# Fitting a minibinder to the strands and helices of YabP

This site on the sporulation protein YabP posed a mixed chemical problem. Its strands presented hydrophobic side chains among charged groups and exposed backbone, while a helical stretch nearby offered a largely nonpolar surface. A binder had to cover the greasy parts without leaving polar groups buried and unpaired.

Target sequence: MMDEKPKLARKHSLDMENREKARITGVNDVISFDLENVLLETDYGMMTIHGDDLHVRRLSVEKGEVDVDGRIDAIQYSDVKSYAKKGSSVMSRLFG

Starting 71-residue minibinder: SMFELLTPEEVREAKEELKRLVSQVPEEKWSDKLALYIGFFFPNIELQAKRGSKQIAAAIRYQLERIKELA

The two are predicted to dock like this:
Amino acid sequence: MMDEKPKLARKHSLDMENREKARITGVNDVISFDLENVLLETDYGMMTIHGDDLHVRRLSVEKGEVDVDGRIDAIQYSDVKSYAKKGSSVMSRLFG
Amino acid sequence: SMFELLTPEEVREAKEELKRLVSQVPEEKWSDKLALYIGFFFPNIELQAKRGSKQIAAAIRYQLERIKELA
Repeated sequence: MMDEKPKLARKHSLDMENREKARITGVNDVISFDLENVLLETDYGMMTIHGDDLHVRRLSVEKGEVDVDGRIDAIQYSDVKSYAKKGSSVMSRLFG
Repeated sequence: SMFELLTPEEVREAKEELKRLVSQVPEEKWSDKLALYIGFFFPNIELQAKRGSKQIAAAIRYQLERIKELA
């Protein structure tokens, strides 16, 4: 067989309480997390949680589960490839 | 623990390790995911130095580990 069969999209869910606590499932990878942004790769794109004082309380990449606490201002989805171009630009400047 | 701040020596060592790993793969052959992790690694290094956040330190360690797996 070629490398892989088409796969079914992994179920992805968000449960949020009071804009202060979020439980996310269906996370394929954790890309970055800091106090203002948490970036998670899912089968539905890059999930970005924007806010203040964000803390990752639980992170299980094996189970695809992430818990986030803090003040949650926005949740958006975007194309993962747009972020990949930024990585290439940064490295060329660091080696120049 | 992954939530401990990187010391200045650990930061220097992490940067050197990244440079070594990345030199093994021409940039034109980077997977999208590898480029993604590299792109967040360096800004997070600067941010930890500025802020001293244990969460940012954890992200840096995680990103370096993923780069090792992908490079």

All structures and binding effects here were model predictions, and experiments might show otherwise. Each variant made two edits to the binder and was compared with the reference, the best design up to that point, beginning with the starting sequence.

## Leucine in place of Phe3, lysine in place of Leu36

Computed binding went down sharply, leaving no reliable pose. Leu36, in the binder's second helix, had packed against target Ile31, Met46 and Tyr83, whereas the loop residue Phe3 only grazed target Val56. Putting a charge into that hydrophobic patch was the likelier problem.

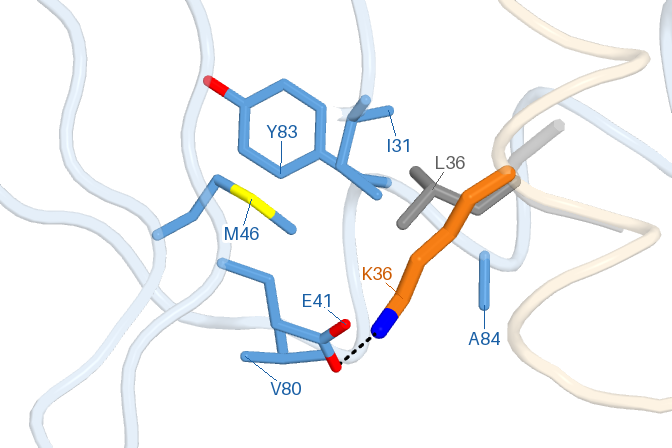
Lysine in place of Leu36 near target Ile31, Met46 and Tyr83, with the old side chain gray, the new one orange and the target blue. In every panel, a dashed line is a polar contact in that particular model; the text follows the consensus of the predictions, so the two can differ.

## Asparagine in place of Tyr37, aspartate in place of Gln55

This pair was predicted to be deleterious, with an uncertain pose. Tyr37, in the second helix, had covered target Val30 and Ile31 and hydrogen-bonded to the Val30 backbone. Gln55, in the third, had packed on target Phe33, Asp34 and His55 and bonded to the Leu54 backbone. Both shorter replacements may have fallen short of these partners.

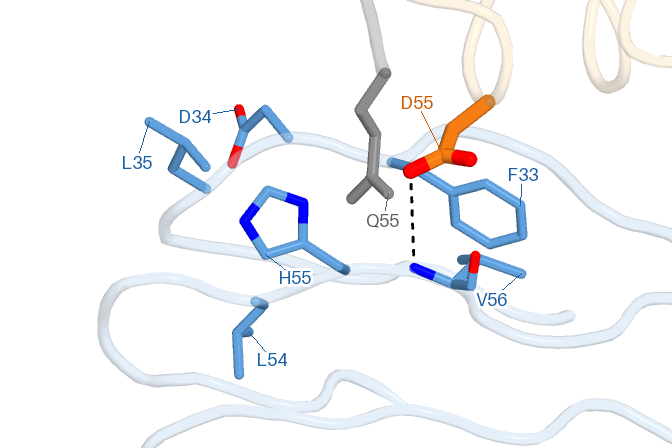
Aspartate in place of Gln55, with target Phe33, Asp34, Leu54 and His55.

## Tyrosine in place of Asp32, aspartate in place of Tyr37

Predicted affinity decreased steeply, and the binder could not be placed with confidence. Asp32, early in the second helix, had rested on target Ala84. Tyrosine added bulk there, while aspartate at 37 traded an aromatic surface for a charge, probably a poor match for target Val30 and Ile31.

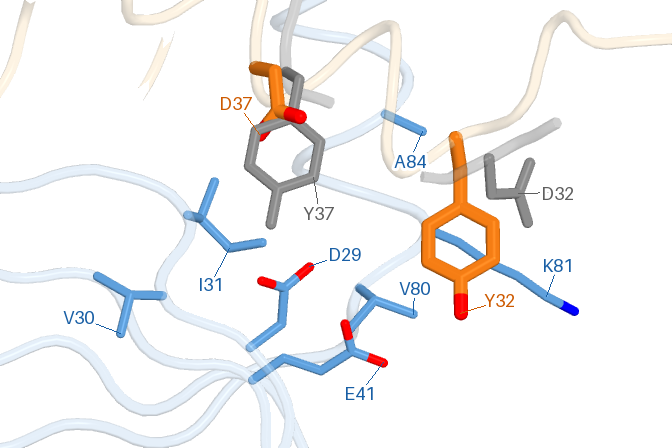
Tyrosine in place of Asp32 and aspartate in place of Tyr37, near target Val30, Ile31 and Ala84.

## Valine in place of Ile56, glutamine in place of Tyr62

A large drop in computed binding followed, without a trustworthy pose. Both positions lay in the third helix, with Ile56 against target Asp34 and Tyr62 on target Val30, Leu59 and Val61. Glutamine seemed ill suited to that nonpolar cluster, though trimming Ile56 could also have mattered.

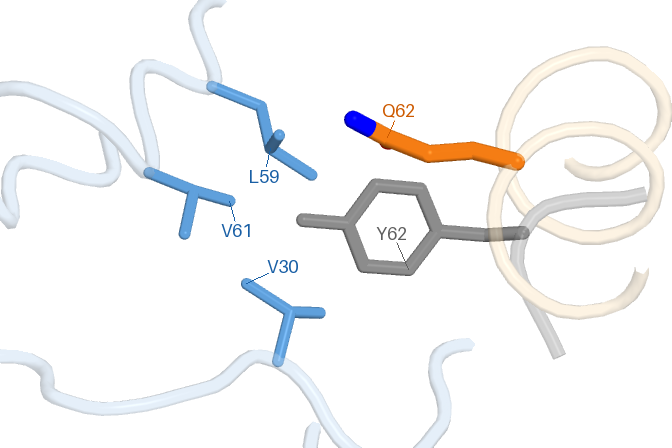
Glutamine in place of Tyr62, laid onto the earlier pose beside target Val30, Leu59 and Val61.

## Threonine in place of Ala58, leucine in place of Arg66

Predicted affinity decreased, and the binding mode became unclear. In the third helix, Ala58 had sat against target Phe33, where a branched threonine may have been crowded. Leucine could not reproduce the salt bridge from Arg66 to target Asp29, but the two effects could not be separated.

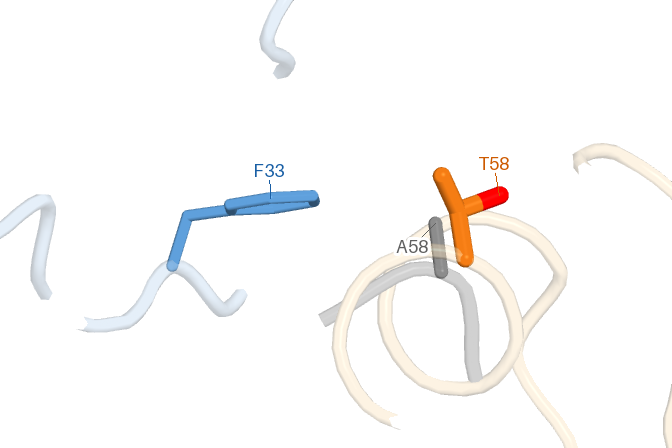
Threonine in place of Ala58, beside target Phe33.

## Alanine in place of Gln55, proline in place of Ala59

These edits were predicted to be deleterious and gave no dependable pose. Alanine lacked the amide with which Gln55 had reached the target backbone. Proline, which cannot donate a backbone hydrogen bond, may have distorted the third helix where Ala59 had met target Phe33.

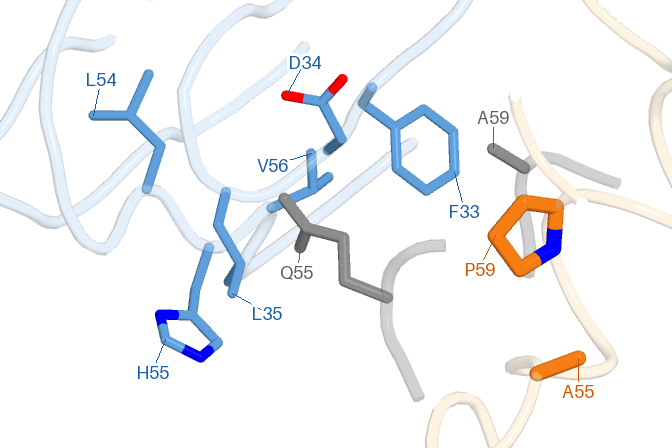
Alanine in place of Gln55 and proline in place of Ala59, laid onto the earlier pose near target Phe33, Leu54 and His55.

## Leucine in place of Phe40, serine in place of Ala59

The combination was predicted to be neutral, so the reference stayed. Phe40, in the second helix, had spanned target Ile31, Ser32, Leu39 and Tyr83. Leucine kept only Ile31, and binder Phe42 lost contact with target Val90. Serine still packed on target Phe33 and added a hydrogen bond to its backbone, perhaps offsetting those losses.

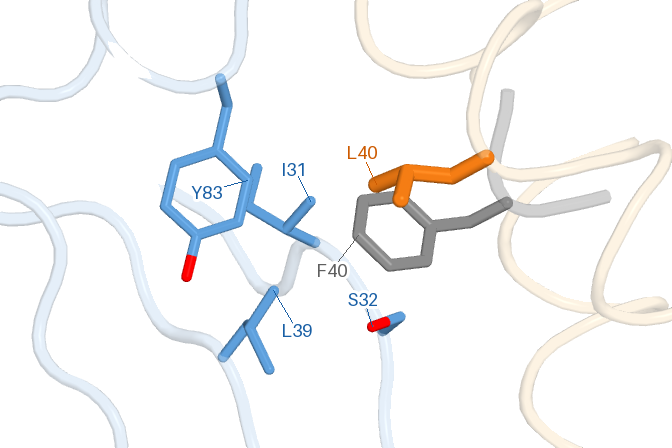
Leucine in place of Phe40, with target Ile31, Ser32, Leu39 and Tyr83.

## Glutamate in place of Ser53, histidine in place of Arg66

Computed binding hardly moved, and neither edit was kept. Glutamate packed against target Leu35, which the loop serine had only brushed, while histidine gave up the salt bridge to target Asp29. Either the changes cancelled or that bridge contributed little.

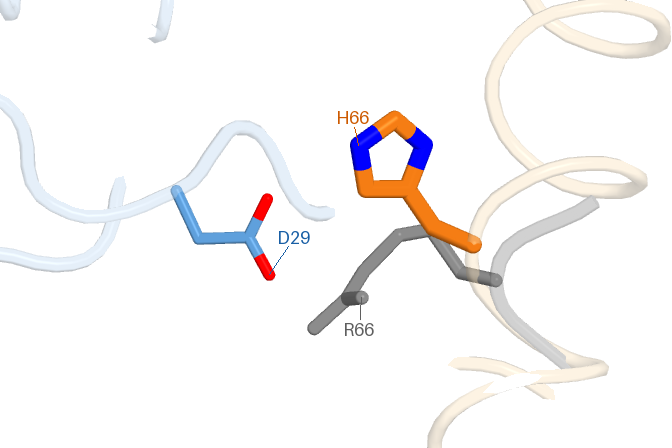
Histidine in place of Arg66, near target Asp29.

## Phenylalanine in place of Leu36, glutamate in place of Ala58

Computed binding went down, and the pose was doubtful. Phenylalanine kept position 36 hydrophobic, but its rigid ring may not have fitted among target Ile31, Met46 and Tyr83. Glutamate brought both size and charge to the spot where alanine had touched target Phe33.

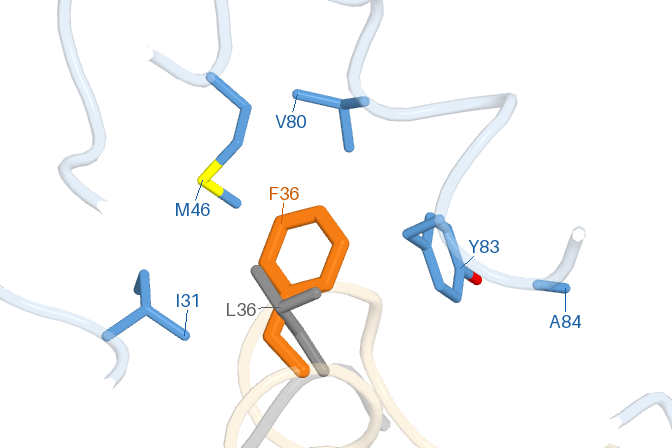
Phenylalanine in place of Leu36, with target Ile31, Met46 and Tyr83.

## Tyrosine in place of Gln55, phenylalanine in place of Tyr62

Predicted affinity decreased, with no convincing placement of the binder. Phenylalanine retained a ring that could cover target Val30, Leu59 and Val61. The more drastic change was at 55, where tyrosine probably could not mimic glutamine's bond to the target Leu54 backbone.

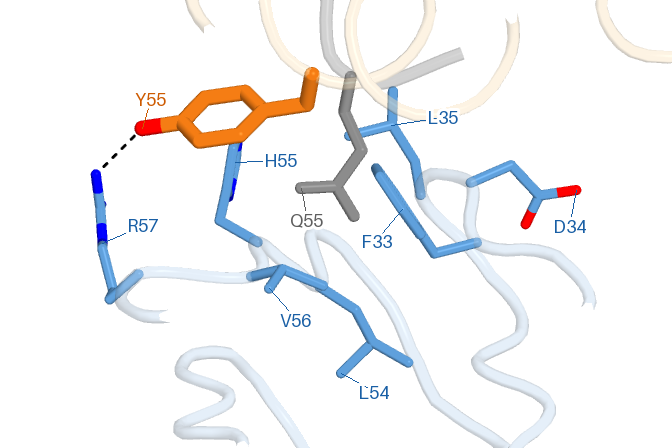
Tyrosine in place of Gln55, near target Phe33, Asp34, Leu54 and His55.

## Isoleucine in place of Val22, tryptophan in place of Tyr62

This variant was predicted to be beneficial and became the reference. Tryptophan kept the packing on target Val30, Leu59 and Val61 and added a hydrogen bond to the Val30 backbone, plausibly because indole pairs a broad nonpolar face with an NH donor. In the first helix, isoleucine touched target Leu94 where valine had touched Phe95. Either edit could have contributed.

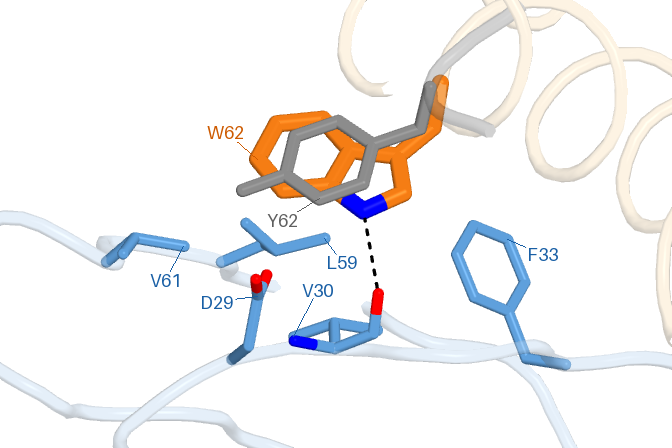
Tryptophan in place of Tyr62, with target Val30, Leu59 and Val61.

## Tryptophan in place of Ile22, leucine in place of Gln55

Computed binding went down a long way, and no firm pose emerged. Tryptophan may have been too large where isoleucine had met target Leu94. Leucine could not supply the hydrogen bonds that Gln55 made in this reference to the backbone of target Leu54 and Val56.

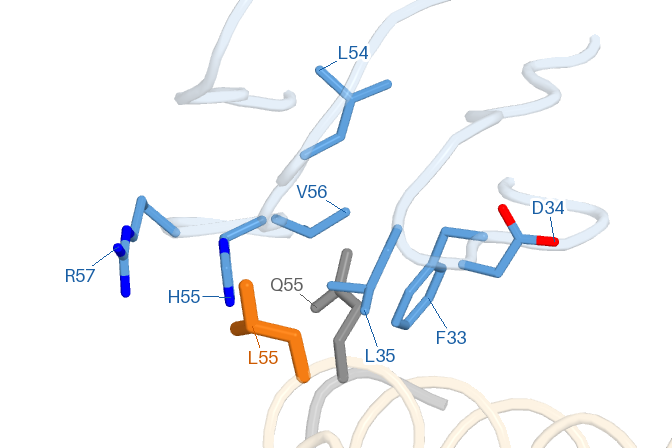
Leucine in place of Gln55, laid onto the earlier pose near target Leu54, His55 and Val56.

## Glutamate in place of Ala49, glycine in place of Ala58

Predicted affinity increased, and both edits were carried forward. Position 49, in the second helix, made no lasting target contact before or after. Glycine largely withdrew from target Phe33, and binder Phe3 now packed on that ring. Removing the methyl group may have made room, although the contacts did not fully explain the gain.

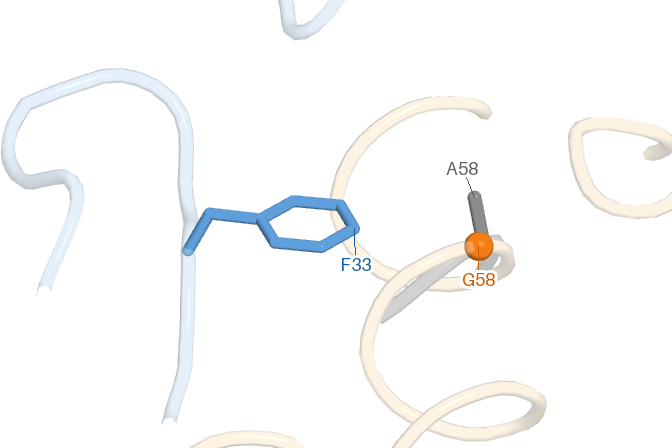
Glycine in place of Ala58, beside target Phe33.

## Phenylalanine in place of Leu36, valine in place of Ile56

The pair was predicted to be strongly deleterious, with an unresolved pose. Leu36 had still been nestled against target Ile31, Met46 and Tyr83, and Ile56 against target Asp34. Each edit had already appeared in a variant with lower computed binding, so crowding at 36 and reduced packing at 56 both remained plausible.

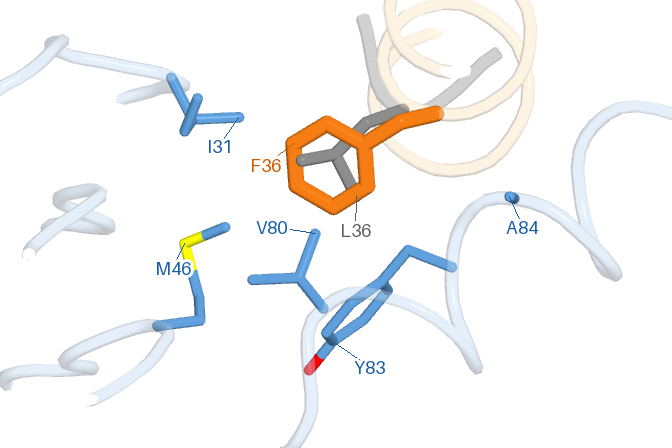
Phenylalanine in place of Leu36, among target Ile31, Met46 and Tyr83.

## Phenylalanine in place of Ile22, glutamine in place of Lys33

Predicted affinity decreased greatly, and the model could not settle on a pose. Lys33, in the second helix, had formed salt bridges with target Asp29 and Glu41, which neutral glutamine could not replace. Ile22 had been lying against target Phe95, where an aromatic ring may have been too bulky.

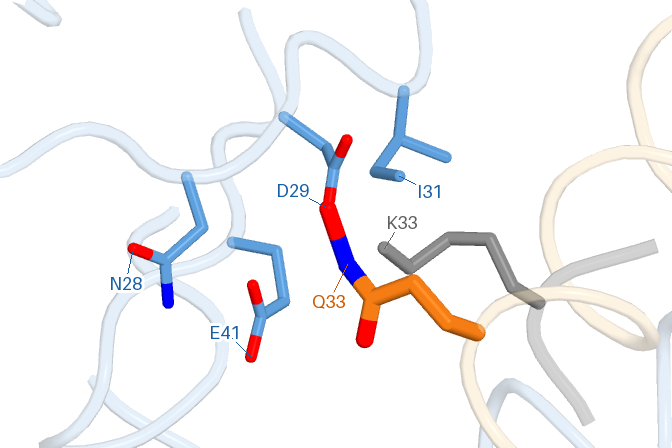
Glutamine in place of Lys33, near target Asp29 and Glu41.

## Tryptophan in place of Ile38, leucine in place of Phe40

Computed binding went down heavily, leaving the pose in doubt. Ile38, in the second helix, had packed on target Val90, and Phe40 on target Ile31, Ser32, Leu39 and Tyr83. Since leucine at 40 had been tolerated earlier, suspicion fell on the bulky tryptophan, though that earlier variant also had a possibly compensating serine.

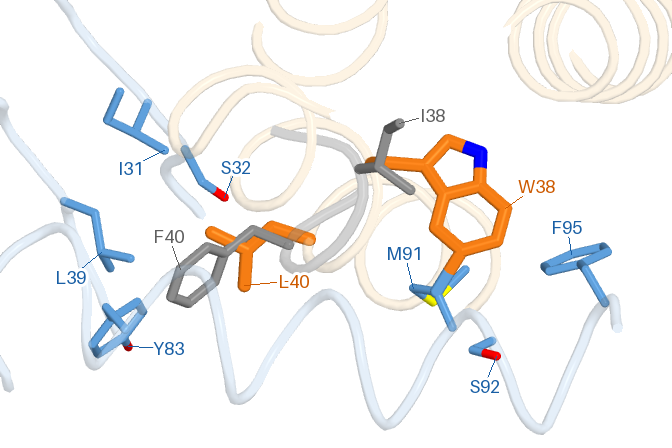
Tryptophan in place of Ile38 and leucine in place of Phe40, near target Ile31, Tyr83, Met91 and Phe95.

## Serine in place of Asn44, glutamine in place of Arg51

The predicted effect was neutral, and the reference was retained. Serine lost the hydrogen bond that Asn44 had made from the second helix to target Ser32, while loop position 51 had no stable contact either way. Binder Ser53 gained packing on target Leu35 as Phe3 and Gln55 lost contacts with target Val56. The Asn44 bond appeared dispensable here.

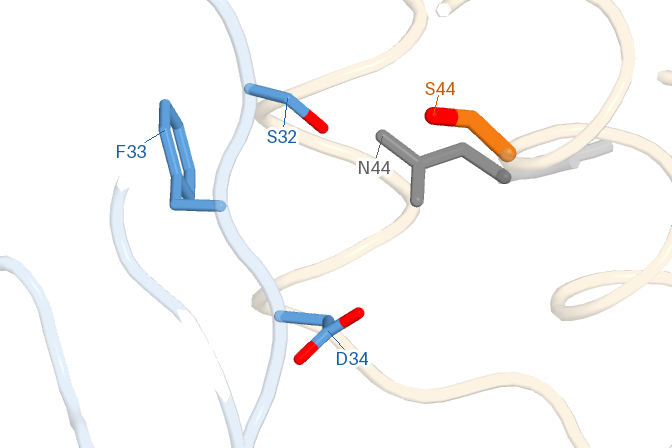
Serine in place of Asn44, near target Ser32.

## Isoleucine in place of Leu36, leucine in place of Gly39

Predicted affinity increased substantially, making this the new reference. Gly39, in the second helix, had only skimmed the target, whereas leucine packed on target Tyr83, Lys86 and Gly87, apparently filling an empty space. Isoleucine kept target Ile31 and Tyr83 and exchanged Met46 for Ala84.

Binder Trp30, Leu34 and Ala35 also gained contacts with target Phe95, Met91 and Gly87, respectively, while Phe3 lost target Val56. This suggested a closer fit along the target's helical stretch, though neither edit was tested alone.

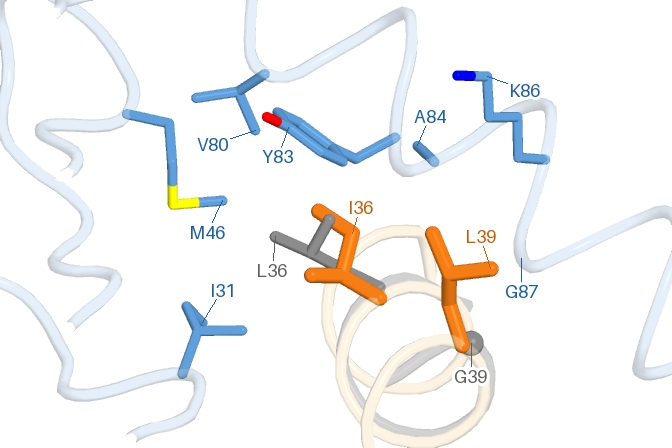
Isoleucine in place of Leu36 and leucine in place of Gly39, with target Ile31, Tyr83, Ala84, Lys86 and Gly87.

## The final design and what YabP asked of it

That last variant was the best overall, with a confidently modelled interface and far higher predicted affinity than the start. It carried Ile22, Ile36, Leu39, Glu49, Gly58 and Trp62.

Final sequence: SMFELLTPEEVREAKEELKRLISQVPEEKWSDKLAIYILFFFPNIELQEKRGSKQIAGAIRWQLERIKELA

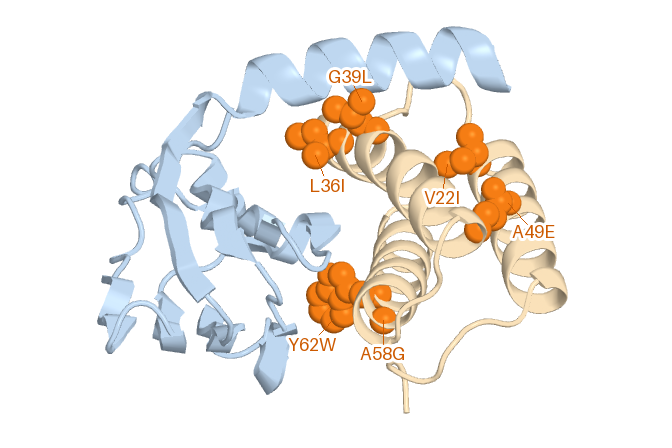
The whole final complex, with the target pale blue, the binder pale orange and side chains that differ from the start as orange spheres.

Toward the target's helical stretch, the predictions favored aliphatic binder side chains: isoleucine at 22 and 38 against target Met91, and Ile36 and Leu39 against target Tyr83. Along the strands they favored binder Tyr37 and Trp62, which combined aromatic packing with hydrogen bonds to the target Val30 backbone, and a very small residue at 58 beside target Phe33.

They also favored keeping binder Lys33 for target Asp29 and Glu41, Gln55 for the exposed backbone, and Ile56 against target Asp34. Binder Phe40, Asn44 and Arg66 appeared more negotiable. Because edits came in pairs, the warnings remained inferences, but the predictions argued against aromatic bulk at binder positions 22, 36 and 38, charge at 36 and 37, side chains larger than alanine at 58, and proline at 59.